A nanobody against the acyl carrier protein of Clostridium perfringens

The nanobody covered a largely hydrophobic helical face of this Clostridium perfringens acyl carrier protein, together with the neighbouring loops and an acidic rim. All structures and binding effects described here are computed predictions, and none was measured.

Target sequence: MNKKEILVEVQNIFKKLGVDYEEFSVLTNNPELDSLMLMSIIVELEVTFDIEIPEEYLNEDFFLSLDNIVDNIFNIMNCQNNED

Starting nanobody: QVQLQESGGGLVQPGGSLRLSCAASGDTSNVEAVGWYRQAPGHQRELVAVKIGESYIHYTESVKGRFTISRDNARKMVYLQMNSLKPEDTAVYYCNAVEYYRRGGGIVLEDYWGQGTQVTVSS

The two are predicted to dock like this:
């Protein structure tokens, strides 16, 4: 799955959850992102891409922008989805 | 089920400090996120701090550098250290926890709230 395809799926997740975002910042000062919504995003990413996001990836940089989310998902998928 | 109870609020002068505590009871083994929120009269409740797992911590801009969230899983405690307090920090502060786990092929994602503790910053 390439990064363009990942981006489309991430955008669909945000639309499904009703998350309003900007290209450069998803979480910075977004008043709609509470603890439950943040967890919902993480769960939807794991389910959609069939991954387990490692703890070392879950930091402020992970959610800094759509590009960061896509890059991290791409890297995790390449590490985890090479195995059955 | 998780139950939360806040403590440590009170009256403090501007520039002062308070440490809020949140005691969790029940089965906390699936609590993946914890947070602090506040609500001033006439305002909507706002996020102050959230901690997800071990590495993700986010603060609302107005408290960055002044407030610190922490979690002690062994004691089932969540803390908010509040330094350099300002009158604008006056609010009821609420503890929040989010439980996540799989059950019967589905996903359970639920949040829990404490009853709140009043923080008043005034001369």
């Amino acid at each position: 799955m390439n990064k363009k395809e990942i981006l489309v799926e991430v955008q669909n997740i945000f639309k499904k959850l009703g998350v309003d975002y900007e290209e450069f910042s998803v979480l910075t000062n977004n008043p709609e992102l509470d603890s439950l919504m943040l967890m919902s995003i993480i769960v939807e990413l794991e389910v959609t891409f069939d991954i387990e996001i490692p703890e070392e990836y879950l930091n402020e940089d992970f959610f800094l922008s759509l590009d960061n989310i896509v890059d991290n998902i791409f890297n995790i998928m390449n590490c985890q989805n090479n195995e059955d | 089920q998780v139950q939360l109870q806040e403590s440590g609020g009170g009256l403090v002068q501007p520039g002062g400090s308070l440490r809020l505590s949140c005691a969790a009871s029940g089965d906390t083994s699936n609590v993946e996120a914890v947070g602090w929120y506040r609500q001033a009269p006439g305002h909507q409740r706002e996020l102050v701090a959230v901690k997800i797992g071990e590495s993700y911590i986010h603060y609302t801009e107005s408290v960055k550098g002044r407030f610190t969230i922490s979690r002690d899983n062994a004691r089932k405690m969540v803390y908010l250290q509040m330094n350099s307090l300002k009158p604008e920090d006056t609010a009821v502060y609420y503890c929040n926890a989010v439980e996540y786990y799989r059950r019967g092929g589905g996903i359970v994602l639920e949040d829990y709230w404490g009853q709140g503790t009043q923080v008043t910053v005034s001369s």

Residues are numbered sequentially along each chain, without an antibody numbering scheme. Replacements are always in the binder, and each mutant was built on and compared with the current lead, initially the starting nanobody.

1. Glu32Asn + Gly35Leu + Ile107Leu changed residues lying against target Met39, Ser35 and Val43, respectively, the glycine only just in reach. The mutant was predicted to be far less sticky, and no reliable pose emerged. Leucine may have been too large for the glycine's space, but its effect was not isolated.

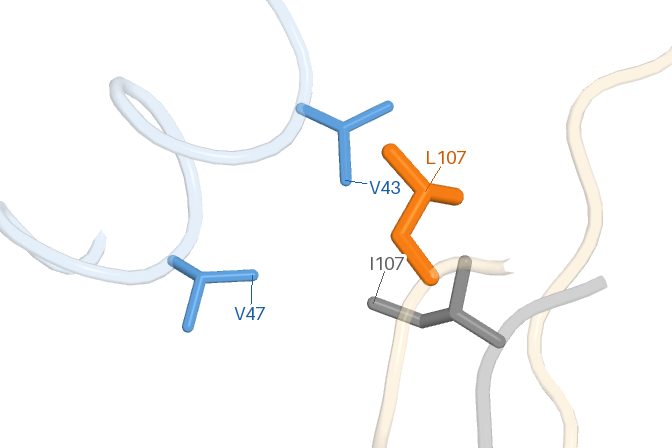
Ile107Leu near target Val43 and Val47, with the mutant laid onto the earlier pose, the old side chain gray, the new one orange and target residues blue. In every panel, a dashed line is a polar contact in that particular model; the description keeps to bonds found in a majority of the models.

2. Asp111Glu lengthened a CDR3 residue that had only grazed target Leu36. The modelled complex seemed more tightly bound, and this became the current lead. Glu111 packed against Leu36, although binder Leu109 lost touch with target Met39. The extra methylene probably supplied the reach without changing the charge.

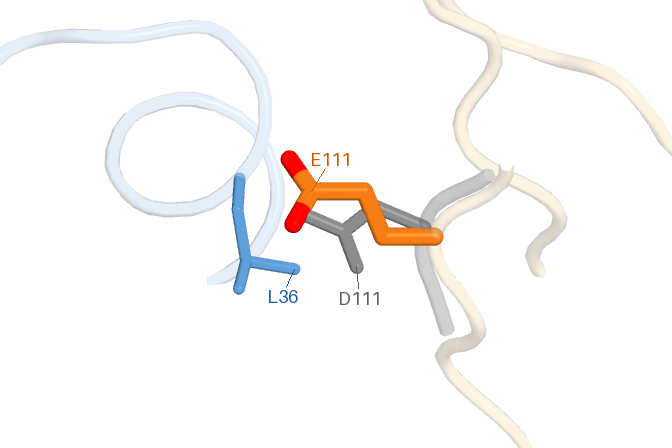
Asp111Glu beside target Leu36.

3. Glu32Ala + Glu54Ala + Tyr56His altered the contact with target Met39, a residue whose backbone bonded to target Glu55, and a tyrosine nestled among target Leu38, Leu58, Asn59, Glu60 and Phe63. My read of the prediction was a large loss in affinity. The binding mode was uncertain, though all three replacements offered less surface for packing.

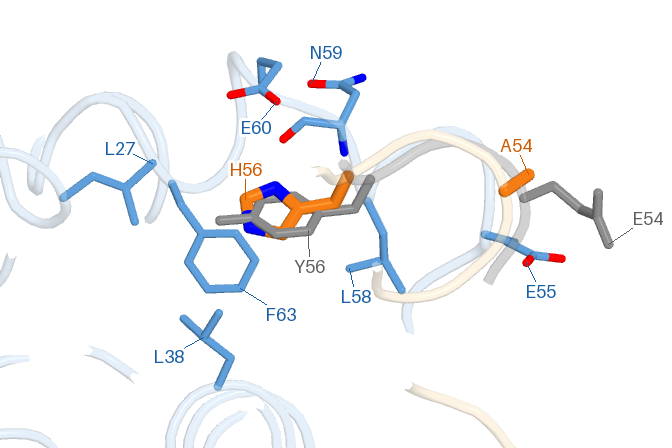
Tyr56His and Glu54Ala with target Leu38, Glu55, Leu58 and Phe63.

4. Ser55Ala + Ile107Phe + Leu109Tyr replaced a serine skimming target Glu55 and Leu58 to Glu60, an isoleucine on target Val43, and a leucine on target Leu36 and Ser40. The complex was expected to form much less readily, and its geometry was unresolved. Two new rings may have crowded CDR3 against the helix.

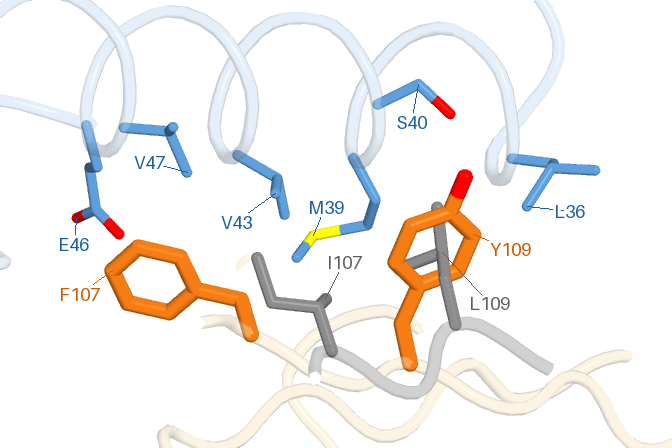
Leu109Tyr and Ile107Phe with target Leu36, Met39, Ser40 and Val43.

5. Glu54Arg + Asn96Glu + Tyr100Glu + Ile107Met involved hydrogen bonds to target Glu55 and Ser35 and packing on target Met39 and Val43. Together they neither helped nor hurt predicted binding appreciably, so the current lead stayed. Both hydrogen bonds survived, and Met107 still covered Val43. Glu100 left Val43 and sat near the like charge of target Glu46, while binder Leu109 regained Met39 and binder Val98 lost Ser35 and Leu36. Gains and losses may have cancelled.

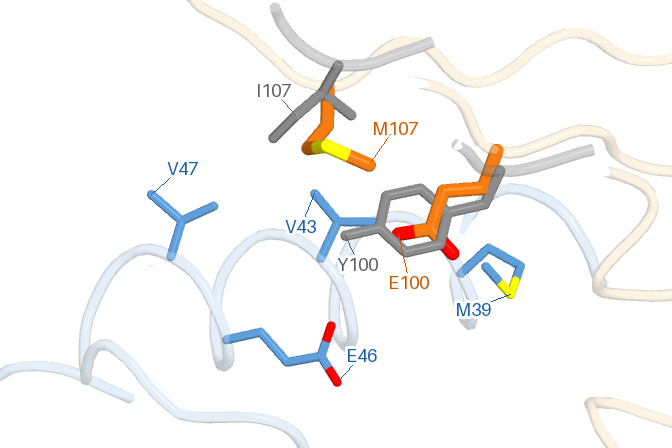
Tyr100Glu and Ile107Met with target Met39, Val43 and Glu46.

6. Glu111Phe put a ring where glutamate had rested on target Leu36. Predicted engagement faded sharply, and the binder could not be placed with confidence. A hydrophobic neighbour did not make this an aromatic site; I suspect the rigid ring fitted poorly where a flexible chain could adjust.

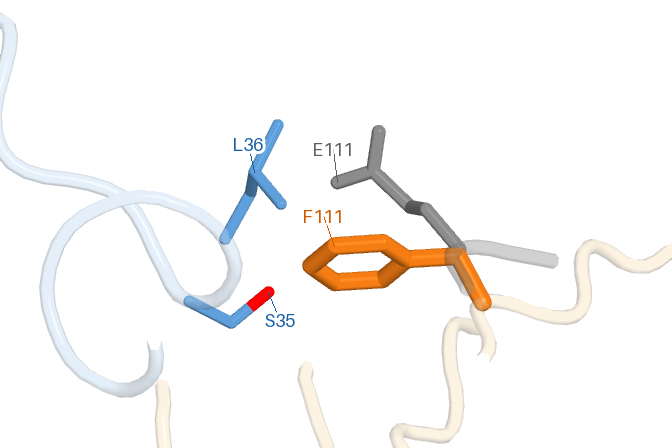
Glu111Phe beside target Ser35 and Leu36.

7. Gly53Asp added a side chain where CDR2 had just brushed target Glu55. It made the binder less sticky in the model. Asp53 packed on Glu55 and binder Leu109 regained target Met39, but repulsion between the adjacent carboxylates probably outweighed that packing.

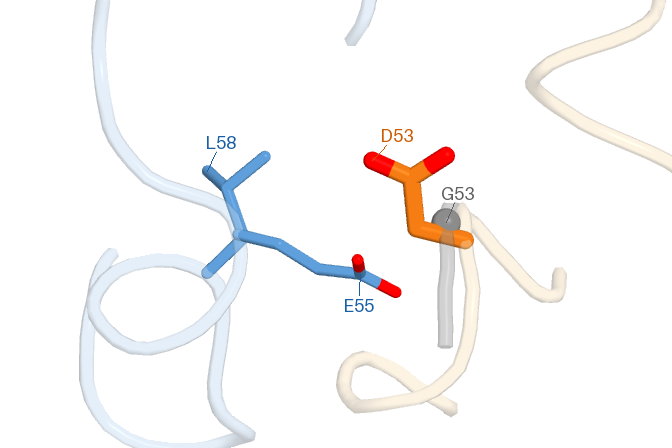
Gly53Asp beside target Glu55 and Leu58.

8. Ile52Tyr + Gly53Glu + Leu109Tyr changed the isoleucine seated on target Leu38, Met39 and Ile42, the glycine near target Glu55, and the leucine on target Leu36 and Ser40. The computed complex seemed far looser, with no trustworthy pose. Either crowding by the tyrosines or another acid beside Glu55 could have contributed.

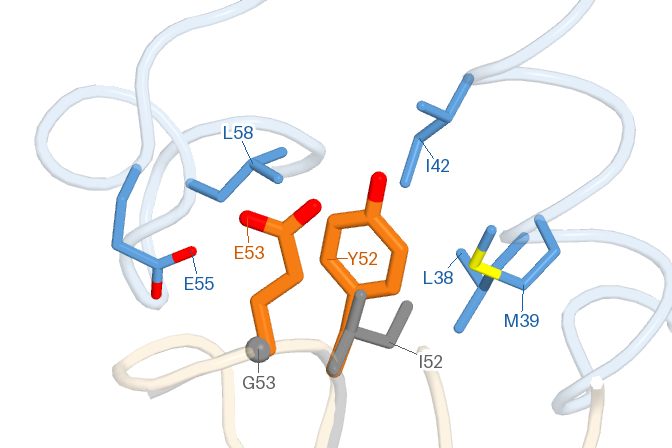
Ile52Tyr and Gly53Glu, laid onto the earlier pose, with target Leu38, Met39, Ile42 and Glu55.

9. Ser55Gly + Tyr56Trp + Tyr100Trp removed a lightly contacting serine and enlarged the rings by target Phe63 and by target Met39 and Val43. I read the calculation as a large drop in affinity. Trp56 reached target Ile42 but lost Glu60 and the backbone hydrogen bond to target Leu58. Trp100 left Met39, and binder His58 lost its bond to target Thr28, although binder Ile107 gained target Val47. The larger rings may have pushed the loops out of register.

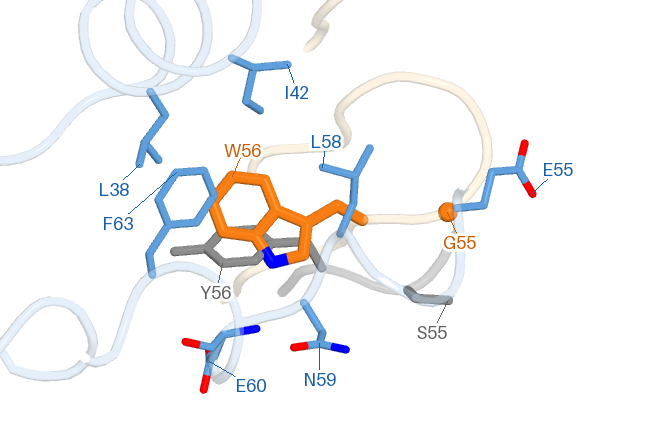
Tyr56Trp and Ser55Gly with target Leu38, Ile42, Leu58 and Phe63.

10. Val50Gln + Ile52Met + Tyr56Ile + Val98Asp reworked the centre of the interface, over target Ser35, Leu36, Leu38, Met39, Ile42 and Phe63. The complex was predicted to form far less readily, and no dependable structure resulted. Burying an aspartate against Leu36 and Met39 would be costly, but it was only one suspect.

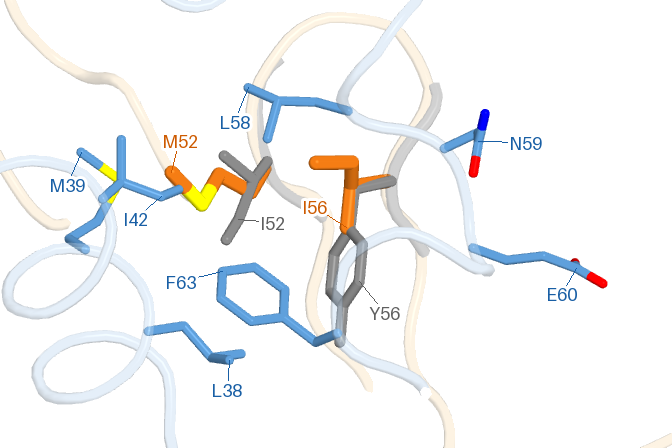
Tyr56Ile and Ile52Met, laid onto the earlier pose, with target Leu38, Met39, Ile42 and Phe63.

11. Gly35Asn + Tyr56Glu + His58Asn + Glu111Val changed residues facing target Ser35, the Leu38 and Phe63 patch, Thr28 and Leu36, respectively. The combination badly hurt modelled binding. Asn35 gained a hydrogen bond to Ser35, but binder Asn96 lost its own and binder Tyr37 lost its bond to that serine's backbone. Asn58 still bonded to Thr28, whereas Glu56 made no lasting contact and Val111 scarcely reached Leu36. New packing elsewhere suggested a shifted binder that had not made up for these losses.

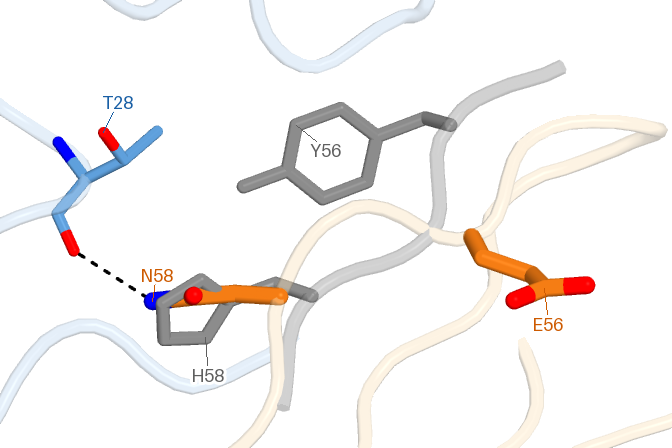
Tyr56Glu and His58Asn near target Thr28, with the old binder laid onto the new pose.

12. Ser55Arg + His58Arg + Tyr100Arg replaced the serine skimming the target around Glu55, the histidine bonded to target Thr28, and the tyrosine on target Met39 and Val43. Predicted engagement intensified, and the mutant became the current lead. Arg100 kept that packing and formed a salt bridge with target Glu46. Arg55 packed on target Glu56 and Asn59 and made a backbone hydrogen bond to Glu55. Arg58 bonded to the backbones of target Thr28 and Leu33, and binder Leu109 added Met39 and Val43. Positive charge probably suited the acidic rim, though no single arginine could be credited.

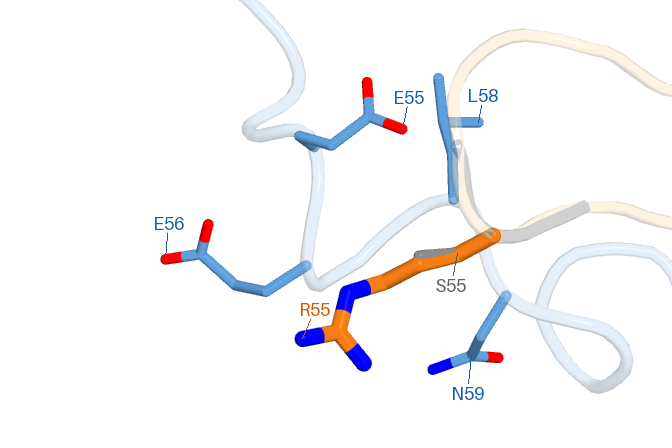
Ser55Arg with target Glu55, Glu56, Leu58 and Asn59.

13. Glu32Asp + Arg55Gln + Asn96Thr + Leu109Tyr altered contacts with target Met39, Glu56, Ser35 and the helical face around Leu36. The binder was computed to be much less sticky, and its placement was uncertain. Tyr109 had again accompanied a large loss, but always alongside other replacements.

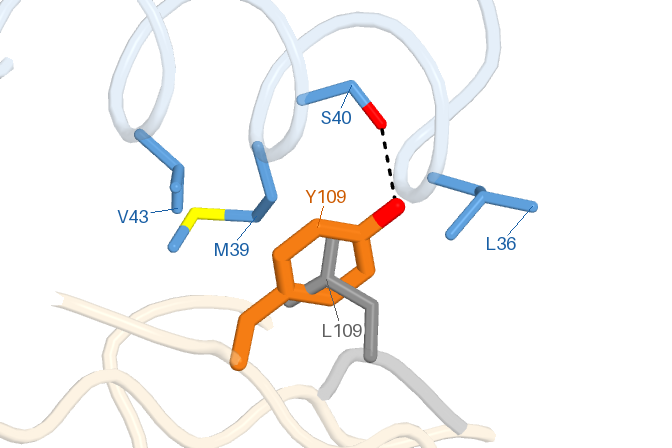
Leu109Tyr with target Leu36, Met39, Ser40 and Val43.

14. Arg58Asn + Asn96Tyr + Val98Pro + Ile107Tyr replaced hydrogen-bonding partners of target Thr28, Leu33 and Ser35, plus side chains on target Leu36, Met39 and Val43. The predicted complex seemed much more loosely bound, without a credible pose. Proline may have distorted the start of CDR3, or the tyrosines may have lacked room.

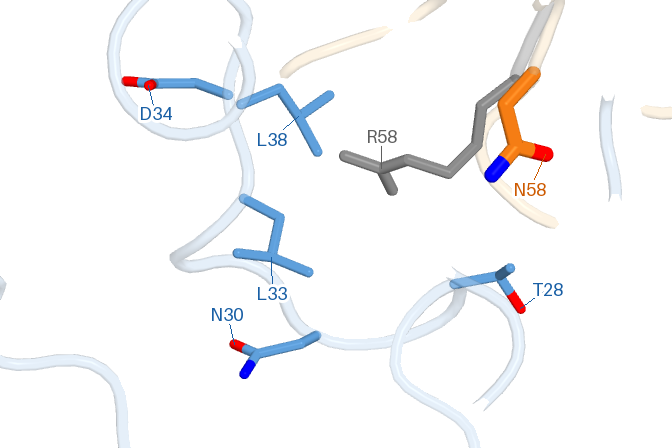
Arg58Asn, laid onto the earlier pose, with target Thr28, Asn30 and Leu33.

15. Gly53Leu + Glu54Phe + Tyr56Phe + Leu109Lys changed two residues beside target Glu55, the ring on target Leu38 and Phe63, and the leucine spanning target Leu36, Met39, Ser40 and Val43. My reading of the model was a steep fall in affinity. Leu53 and Phe54 packed on Glu55 and Phe56 kept its packing, but binder positions 54 to 56 lost their backbone hydrogen bonds to the target. Lys109 bonded to Ser40 while abandoning Leu36 and Met39. Both CDR2 register and hydrophobic cover probably suffered.

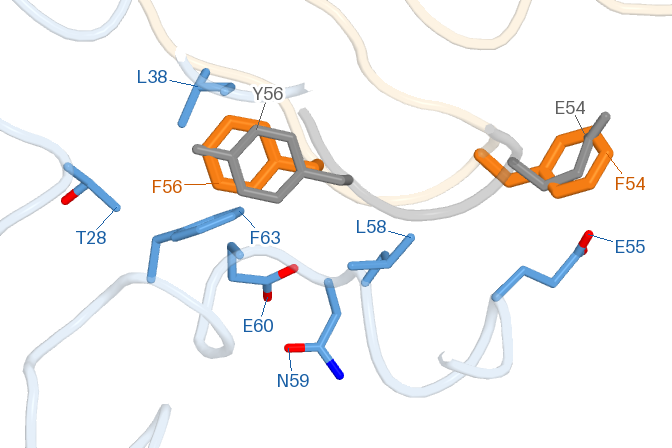
Tyr56Phe and Glu54Phe with target Leu38, Glu55, Leu58 and Phe63.

16. Glu54Asn + Ile57Arg + Arg100Tyr + Glu111Tyr replaced residues on target Glu55, marginally near Glu60, bridging to Glu46 and resting on Leu36, respectively. The complex was expected to form much less readily, and no convincing pose was found. Tyrosine could not make the salt bridge, but earlier leads had carried Tyr100, so I would also suspect the ring at 111.

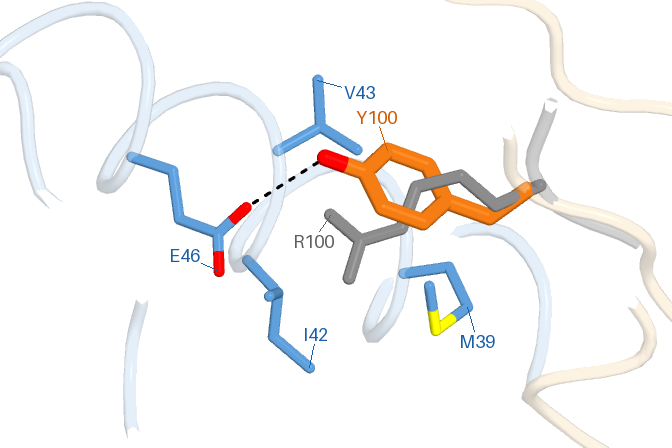
Arg100Tyr with target Met39, Val43 and Glu46.

17. Leu109His changed only the leucine lying across target Leu36, Met39, Ser40 and Val43. It severely hurt predicted binding and left the pose in doubt. A flat, polar imidazole was probably a poor match for this mostly greasy surface.

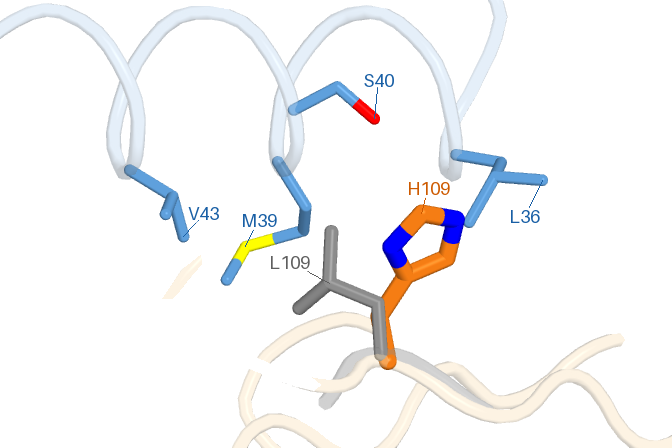
Leu109His, laid onto the earlier pose, with target Leu36, Met39, Ser40 and Val43.

18. Leu109Trp put a large hydrophobic ring at the same site. Computed engagement faded drastically, again without a reliable pose. Taken with histidine, this suggested that leucine's size and shape mattered, and that hydrophobicity alone was not enough.

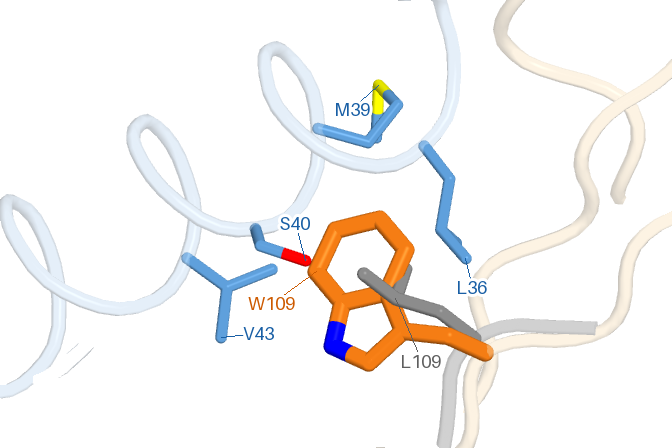
Leu109Trp, laid onto the earlier pose, with target Leu36, Met39, Ser40 and Val43.

19. Glu32Gln + Gly53Arg + Arg58His + Ile107Val changed residues on target Met39, near Glu55, bonded to Thr28 and Leu33, and on Val43, respectively. The mutant was predicted to be stickier and became the current lead. Arg53 formed salt bridges with target Glu46 and Glu55, hydrogen-bonded to the backbone of target Ile53 and packed on target Leu58. Gln32 and Val107 preserved their packing, His58 merely rested on Thr28, and binder Arg55 lost its backbone bond. Arg53 was the likeliest contributor, consistent with the penalty for aspartate there, but it was not tested alone.

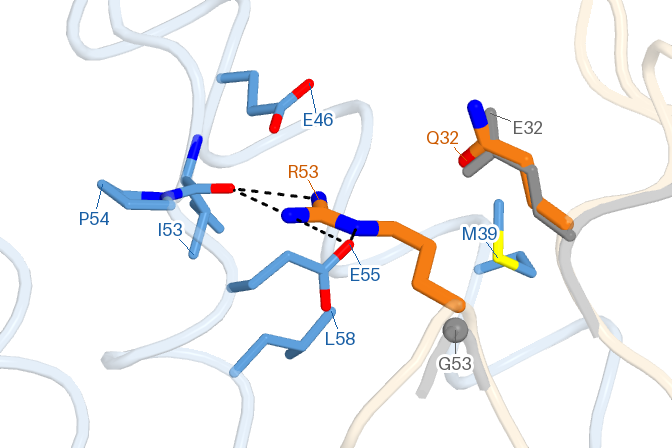
Gly53Arg and Glu32Gln with target Met39, Glu46, Ile53, Glu55 and Leu58.

That mutant was the best overall, with a confidently modelled interface and far better predicted binding than the start. It carried Glu32Gln + Gly53Arg + Ser55Arg + Tyr100Arg + Ile107Val + Asp111Glu, with position 58 back to histidine.

Final nanobody: QVQLQESGGGLVQPGGSLRLSCAASGDTSNVQAVGWYRQAPGHQRELVAVKIRERYIHYTESVKGRFTISRDNARKMVYLQMNSLKPEDTAVYYCNAVERYRRGGGVVLEEYWGQGTQVTVSS

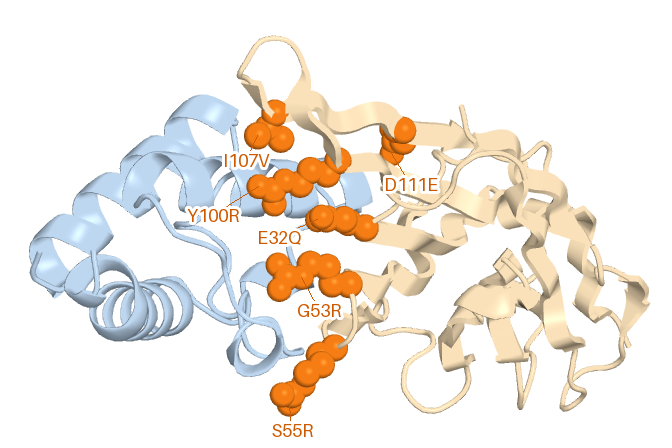
The whole final complex, with the target pale blue, the binder pale orange and side chains that differ from the start as orange spheres.

The predictions favored a snug aliphatic centre, with binder Ile52, Val98, Val107 and Leu109 covering target Leu36, Leu38, Met39, Ile42 and Val43. Binder Tyr37 and Asn96 hydrogen-bonded to target Ser35, while binder Tyr56 packed by target Leu38 and Phe63 and paired its backbone with target Leu58. Every mutant lacking Tyr56 fared much worse, though each had other replacements too.

At the rim, the predictions favored long, basic side chains: binder Arg53 and Arg100 facing target Glu46 and Glu55, and binder Arg55 beside target Glu56. Binder position 111 did best with glutamate reaching target Leu36. The clearest things to avoid, each tested alone, were aspartate at binder position 53, phenylalanine at 111, and histidine or tryptophan at 109. In these models the target preferred close-fitting hydrophobic side chains on its helix, intact backbone pairing along CDR2 and positive charge at its acidic edge.